Side-chain substitutions in a minibinder against a cupin barrel protein

The starting design was a helical minibinder of 94 residues, set with its third and fourth helices against a Cupin 2 conserved barrel domain protein from Flavobacteriales. All structures and binding outcomes here were computed predictions, and none was measured in an experiment.

Target sequence: MAEIKHLNSLHRTDKQLSVSILFEGKEGVTRSLYLKKDGLLPEHTTAIPAVLLCVTGKVTYEDEKGCQVVLEPGNFQNIEPNIKHWVKSFEDSQLLLMK

Starting design: SEEEIEKLLEKLYERYVASGGKFSFSAAVRKVLAEFREMNPDIEDKQKLFVKAMSIMREIFKRLAKKYGDEGVAKFYDRFVDNMIELFASDDDD

Predicted starting complex, target first:
Amino acid sequence: MAEIKHLNSLHRTDKQLSVSILFEGKEGVTRSLYLKKDGLLPEHTTAIPAVLLCVTGKVTYEDEKGCQVVLEPGNFQNIEPNIKHWVKSFEDSQLLLMK
Amino acid sequence: SEEEIEKLLEKLYERYVASGGKFSFSAAVRKVLAEFREMNPDIEDKQKLFVKAMSIMREIFKRLAKKYGDEGVAKFYDRFVDNMIELFASDDDD
């Protein structure tokens, strides 16, 4: 049975960073990310292309190639495979990571 | 040692391929992170340990991709990394 849910119900807000699966399909996974103000998703790489979408709040996406962009609600950034990147939040932020 | 982690990741990948979809990434990640913690007893900062682990794993998975093929290893690595981030974000990484 379908029911109405909110992304914030997937997260504990007592952490600087919270990650939860929103949807797991046969081929890919969409994860919900919550960062408190001044939070950090530390540097790492991905092996496949991804999209990072800002739902609420305001964050930076930065990578080792010198990309530095601000994501506000509705903005999204393509993440290239094998490029080291990290995300910092200016305020409490809800993001989606789609693969 | 880094060599031991590579052998562990290779064994885990082979189990993943053979599993038919019944592979626990959560359990696999906990094993690998435990090895990284044992290798780096002087690193108390959770973030520093995570960054170091991700750097080493990036190189190991490049080698595994050459041995087993890019496509399969990339899917495994992607799921592995996502679960490492999830565990890093939790309180129960001990």

The binder's helix 3 followed the target from the end of a strand into a loop, with Q47, F50, V51, M54 and R58 lying along target residues L40 to T45. On helix 4, Y77, I85, F88 and A89 met the same stretch or the target's A47 and L17. That helix also supplied salt bridges: D78, D82 and E86 faced the target's positively charged R31 and K99, while R79 paired with target E24. Each variant was made from the best design so far, called the parent, and compared with it.

The first variant combined F50N and R79Y, and it scored below the parent. F50 had rested against target P42, and R79 had paired with E24 while sitting near the like charge of R31. The variant could not be placed on the target with confidence, so its new contacts were unknown. Losing either the aromatic packing or the salt bridge could have been responsible.

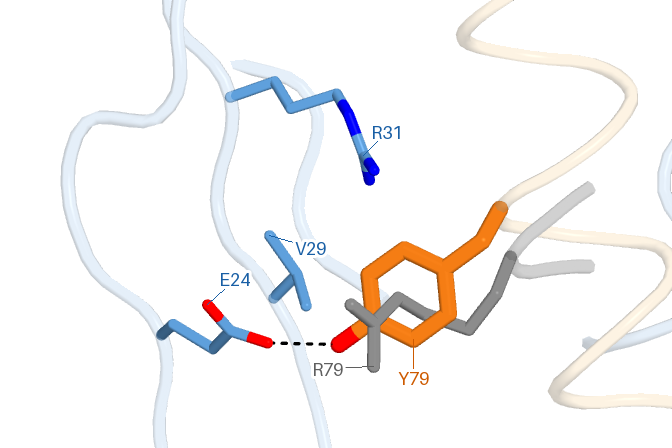
R79Y beside target E24, V29 and R31, with the old side chain in gray, the new one in orange and target residues in blue. Each close-up shows one of several predicted models, with close polar atoms joined by dashes; the text follows the consensus of the predictions, so the two can differ.

K75E with E86G left predicted binding about the same, and the parent was kept. Position 75 had no stable contact with the target in either form. Glycine at 86 gave up the salt bridge to target R31, and binder R79 lost both its pairing with E24 and its closeness to R31. The E86 bridge therefore seemed dispensable, unless the other changes offset its loss.

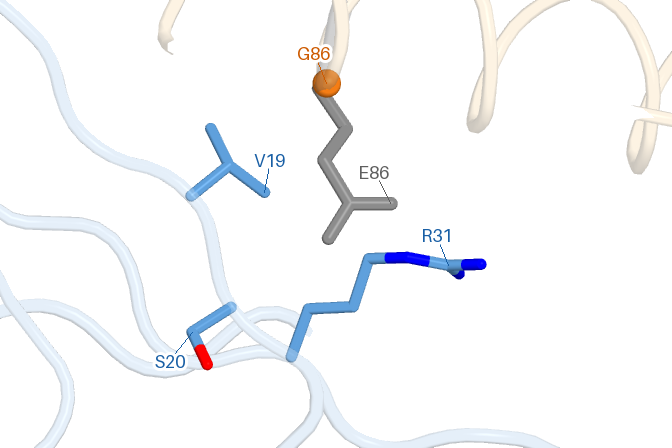
E86G with target V19, S20 and R31.

The pair D78S and F88Y was predicted to strengthen binding and became the new parent. Serine at 78 stayed against target I48 and replaced the salt bridge to K99 with a hydrogen bond. Tyrosine at 88 preserved the aromatic packing on target L17 and P42. Elsewhere, binder A74 reached target A47, and binder D92 formed a salt bridge with K15. Helix 4 may have settled more closely along the surface, but neither substitution could be credited separately.

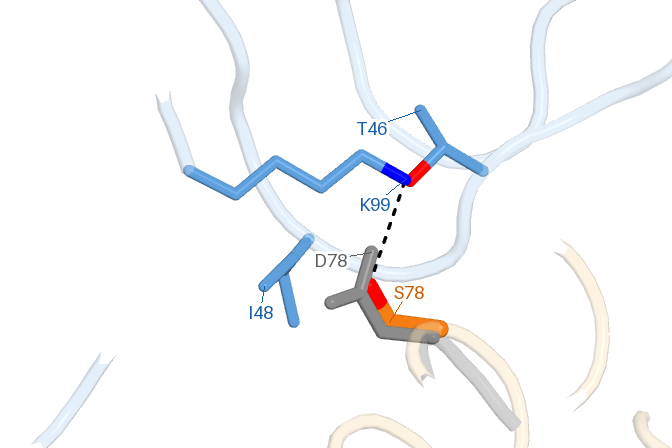
D78S with target T46, I48 and K99.

V51H, made alone, had a strongly negative predicted effect. Both valine and histidine at this helix 3 position lay against target E43. Binder Q47 lost touch with target P42, while binder V81 gained contact with H44. Those shifts suggested that the larger, more polar ring disturbed the seating of the helices, though they did not explain the size of the drop.

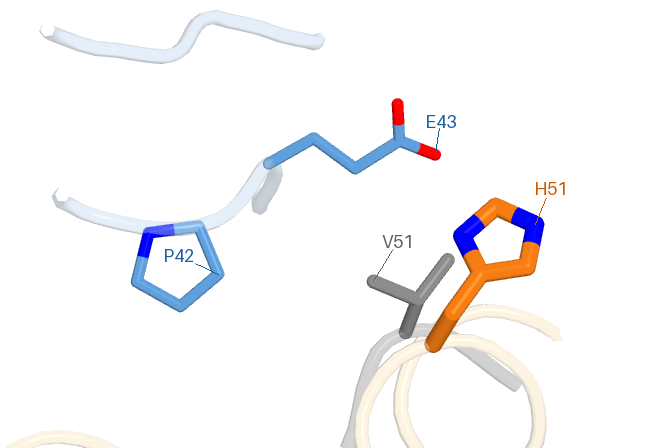
V51H with target P42 and E43.

A variant carrying F50L and D82Y scored far below the parent. F50 had covered target P42, and D82 had made salt bridges with both R31 and K99. No reliable arrangement emerged for the new complex. Leucine kept position 50 nonpolar but removed its ring, while tyrosine put a bulky neutral group where a small acid had met positive charges. Either change might have done the damage.

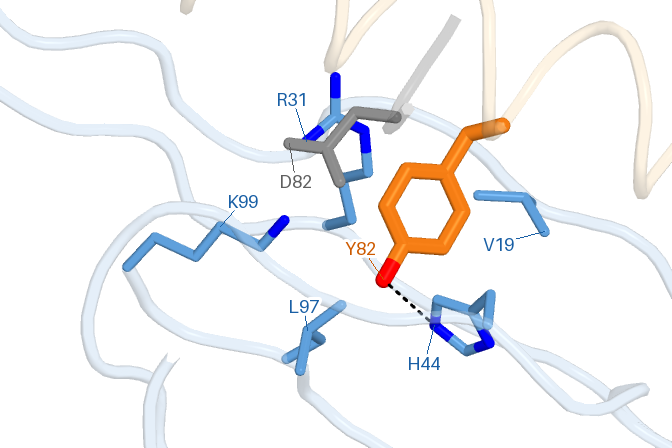
D82Y with target V19, R31, H44, L97 and K99.

For D91A, in the binder's C-terminal tail, the predicted effect was positive, and the substitution was carried forward. The aspartate had made no lasting contact, and alanine only grazed target K15. Farther along, however, binder D93 now lay against target Q16 and hydrogen-bonded to its backbone. Removing a charge from a run of aspartates may have eased repulsion within the tail and let a neighbour reach the target.

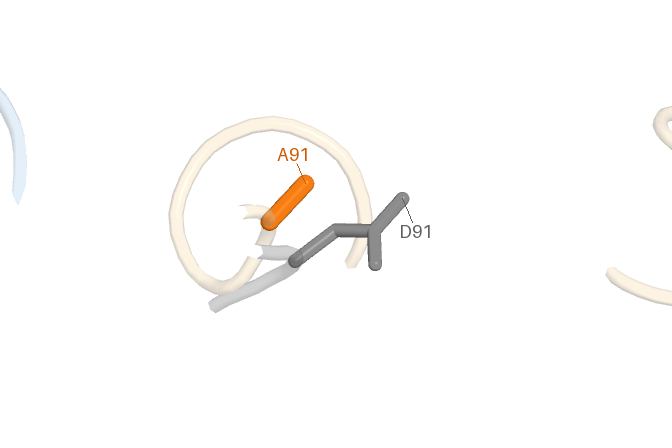
D91A, with no target residue near enough to be drawn.

E86K was predicted to weaken binding. Glutamate had lain against target V19 and paired with R31, whereas lysine only brushed V19. Binder Q47 also lost its contact with target P42, and D93 lost its hydrogen bond to Q16. Since glycine had been tolerated here alongside K75E, the likelier problem was the arrival of a positive charge near R31, more than the missing bridge itself.

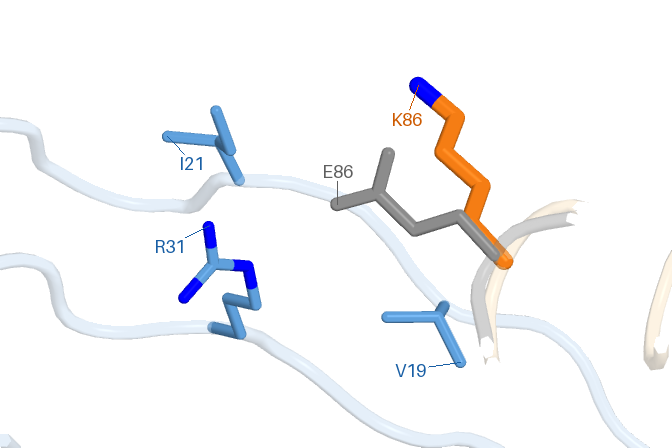
E86K with target V19, I21 and R31.

Together, Q47Y and I85Y scored far below the parent. Q47 had touched target L40 and P42, and I85 had fitted against L41 and H44. The variant's position on the target was too uncertain to say what the tyrosines did. Their rings may have been too large for this stretch, where helices 3 and 4 both met the target, but the blame could not be divided between them.

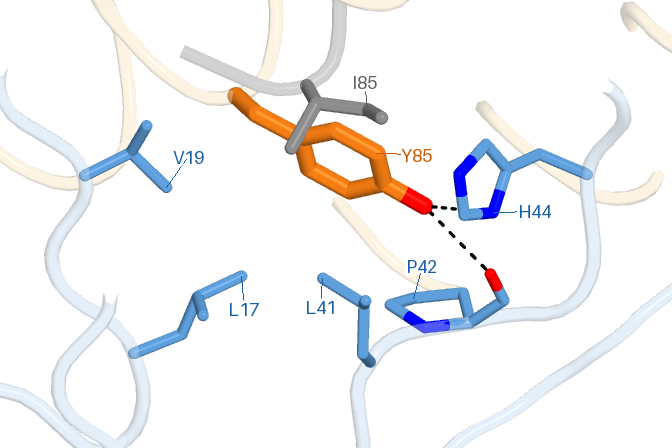
I85Y with target L17, V19, L41, P42 and H44.

S1G and D45S, both in binder loops, scored above the parent and were carried forward. Neither position had a persistent contact with the target before or after. The only change in contacts was that binder Q47 no longer touched target P42, which offered no explanation for the improvement. It did show that this contact, also lost with V51H and E86K, was unlikely to account for those earlier drops alone.

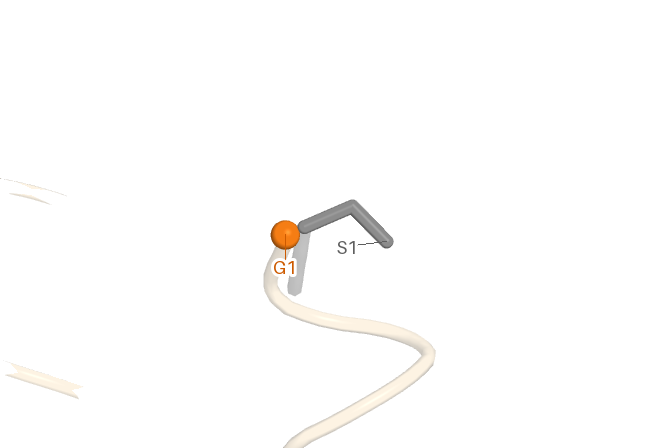
S1G, with no target residue close enough to appear.

When R58Y was combined with E86K, the predicted effect was negative. R58 had lain against target T45, formed a salt bridge with E64 and hydrogen-bonded to the backbone of N82. Tyrosine still touched T45 and N82 but made neither polar interaction. Lysine at 86 again lost the bridge to target R31, while binder Q47 regained P42. Because E86K had already been unfavorable alone, the cost of replacing the arginine remained unclear.

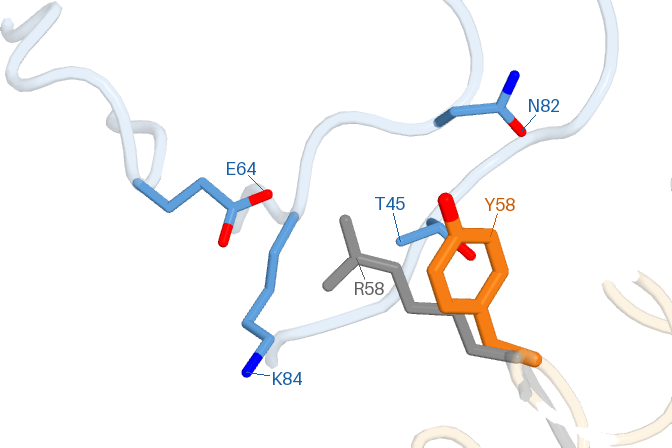
R58Y with target T45, E64, N82 and K84.

L8M with V51I scored about level with the parent and was not adopted. Position 8, on helix 1, had no regular contact with the target as either residue. Isoleucine at 51 sat against target E43 as valine had. Set beside the histidine result, this suggested that the site could accept a little extra bulk if the side chain stayed branched and aliphatic.

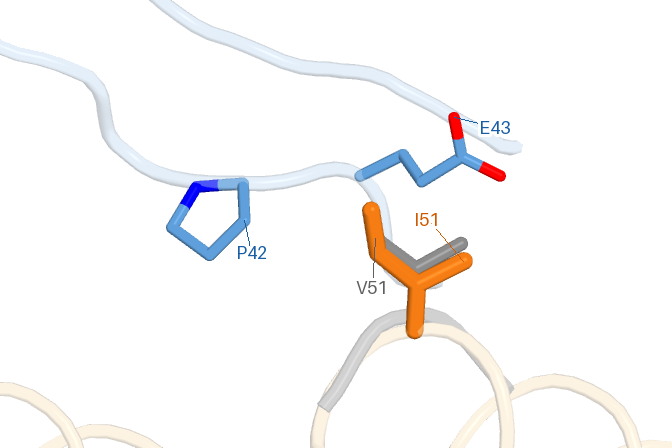
V51I with target P42 and E43.

Pairing V51I with Y77Q also made no appreciable difference to predicted binding, so the parent stayed. Isoleucine again met target E43. Y77 had hydrogen-bonded to target T45 and leaned on A47, and glutamine retained only the A47 contact. The tyrosine's hydrogen bond apparently added little, perhaps because water can satisfy such polar groups about as well.

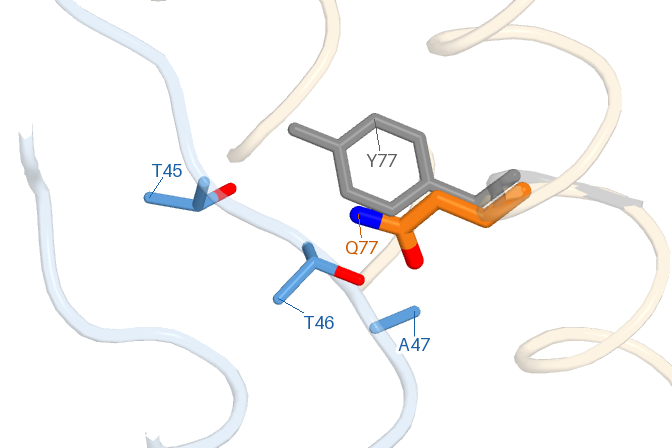
Y77Q with target T45, T46 and A47.

The single substitution D82L was predicted to weaken binding greatly. Leucine still lay against target R31 and K99, but it could not form the aspartate's salt bridges with them. In the tail, binder D93 let go of target Q16, and D92 paired with K15. Leucine and aspartate have a similar branched shape, so the result pointed to negative charge as the property that mattered at position 82.

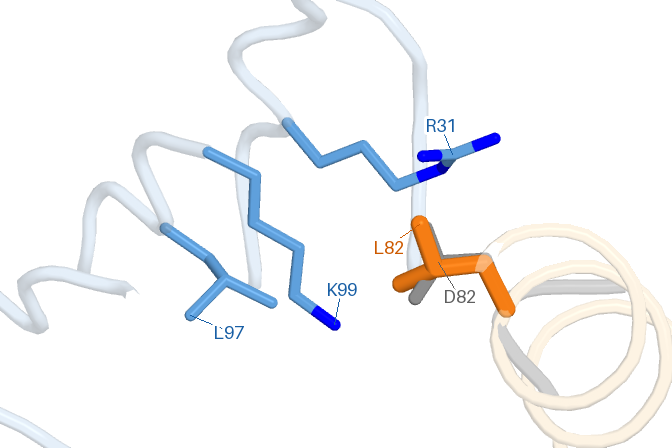
D82L with target R31, L97 and K99.

E86K together with A89E had a large negative predicted effect. In the parent, E86 had met target V19 and R31, and the small A89 had sat against L17. The variant had no dependable placement from which to read contacts. Its drop exceeded that seen earlier for E86K alone, hinting that a long, charged side chain was a poor match for the nonpolar L17, at least with lysine at 86.

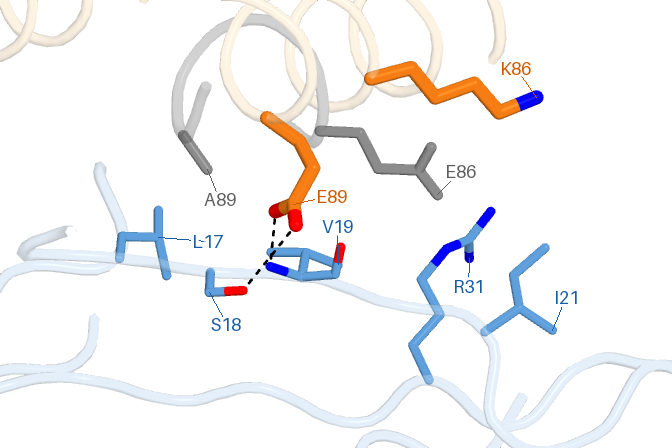
A89E and E86K with target L17, S18, V19, I21 and R31.

With A89S and D93A, the design scored far below the parent. Serine at 89 kept the contact with target L17 and added S18 and V19, and binder Q47 returned to P42. Alanine at 93, however, lost both the packing and the backbone hydrogen bond at target Q16. The cost could have come from releasing the tail, from pressing a hydroxyl against a largely nonpolar patch, or from both.

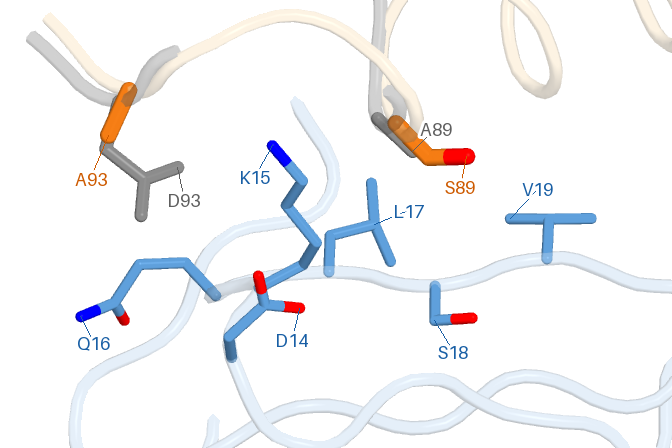
A89S and D93A with target residues D14 through V19.

On its own, F50S was predicted to weaken binding sharply. The phenylalanine had spanned target P42 and H44, while serine made no sustained contact. Binder D93 also lost its hold on target Q16. Aromatic rings pack well against proline and histidine, so helix 3 had probably lost an anchor. That reading agreed with the poor outcomes of the earlier pairs containing F50N and F50L.

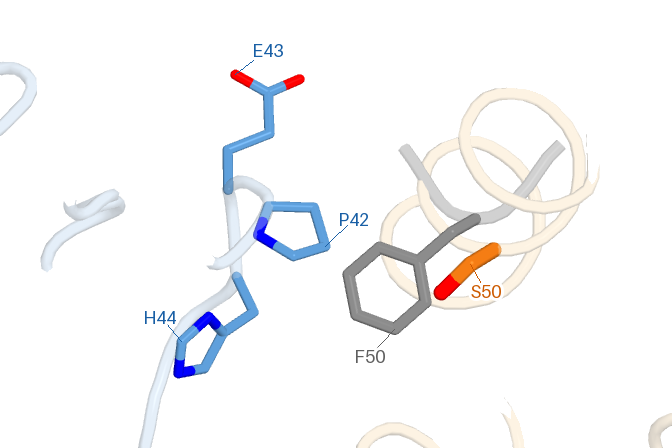
F50S with target P42, E43 and H44.

The predicted effect of Y77T with S90E was roughly neutral, and the parent was retained. Threonine at 77 lost the hydrogen bond to target T45 and only skimmed A47. Position 90 went from a glancing contact with target K15 to a hydrogen bond made through the binder's backbone. The changes might have cancelled, though the glutamine variant had already suggested that position 77 was tolerant.

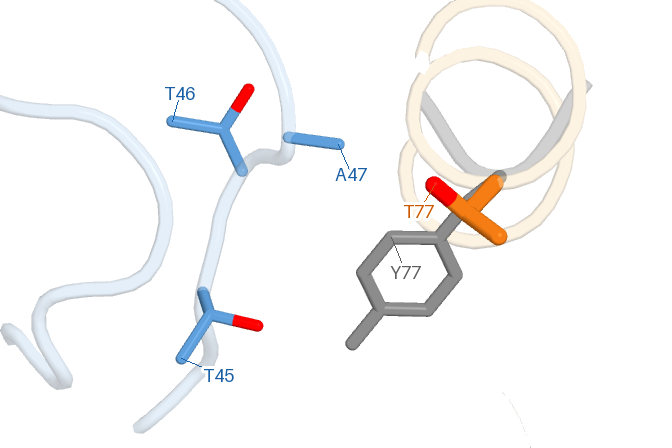
Y77T with target T45, T46 and A47.

The best design overall was the variant that introduced S1G and D45S, which also carried D78S, F88Y and D91A. It scored far above the starting design, and its interface was predicted with confidence. Some intermediate contacts did not persist in it, including the hydrogen bond from S78 to target K99 and the salt bridge from D92 to target K15.

Final design: GEEEIEKLLEKLYERYVASGGKFSFSAAVRKVLAEFREMNPDIESKQKLFVKAMSIMREIFKRLAKKYGDEGVAKFYSRFVDNMIELYASADDD

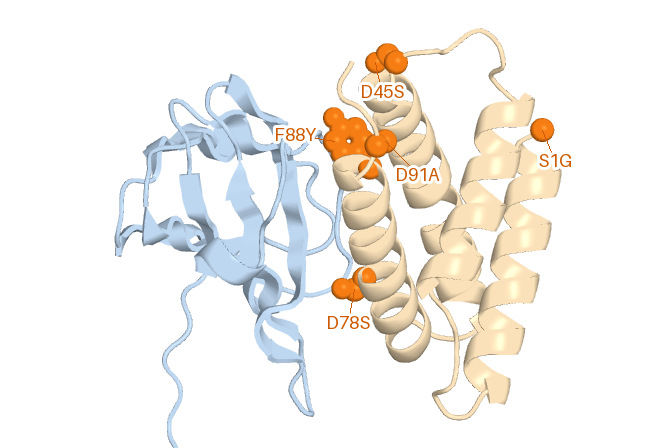
The whole final complex, with the target in pale blue, the binder in pale orange and side chains that differ from the start as orange spheres.

Against this target, the predictions most clearly favored an aromatic ring at binder position 50 over target P42 and H44, and an aspartate at 82 paired with target R31 and K99. They preferred valine or isoleucine to histidine at 51. They also supported keeping Q47, R58, I85, a small alanine at 89 and D93 against target Q16, although each of these was changed only alongside another residue. Serine at 78 and tyrosine at 88 were favored as a pair, as were G1 and S45 for reasons the contacts did not reveal, and alanine at 91 was favored on its own.

Position 77 appeared to accept smaller polar residues, and position 86 seemed to tolerate losing its charge better than reversing it. The changes that the predictions most directly argued against were lysine at 86 near target R31, a neutral hydrophobic residue at 82, histidine at 51 and a small polar side chain in place of F50.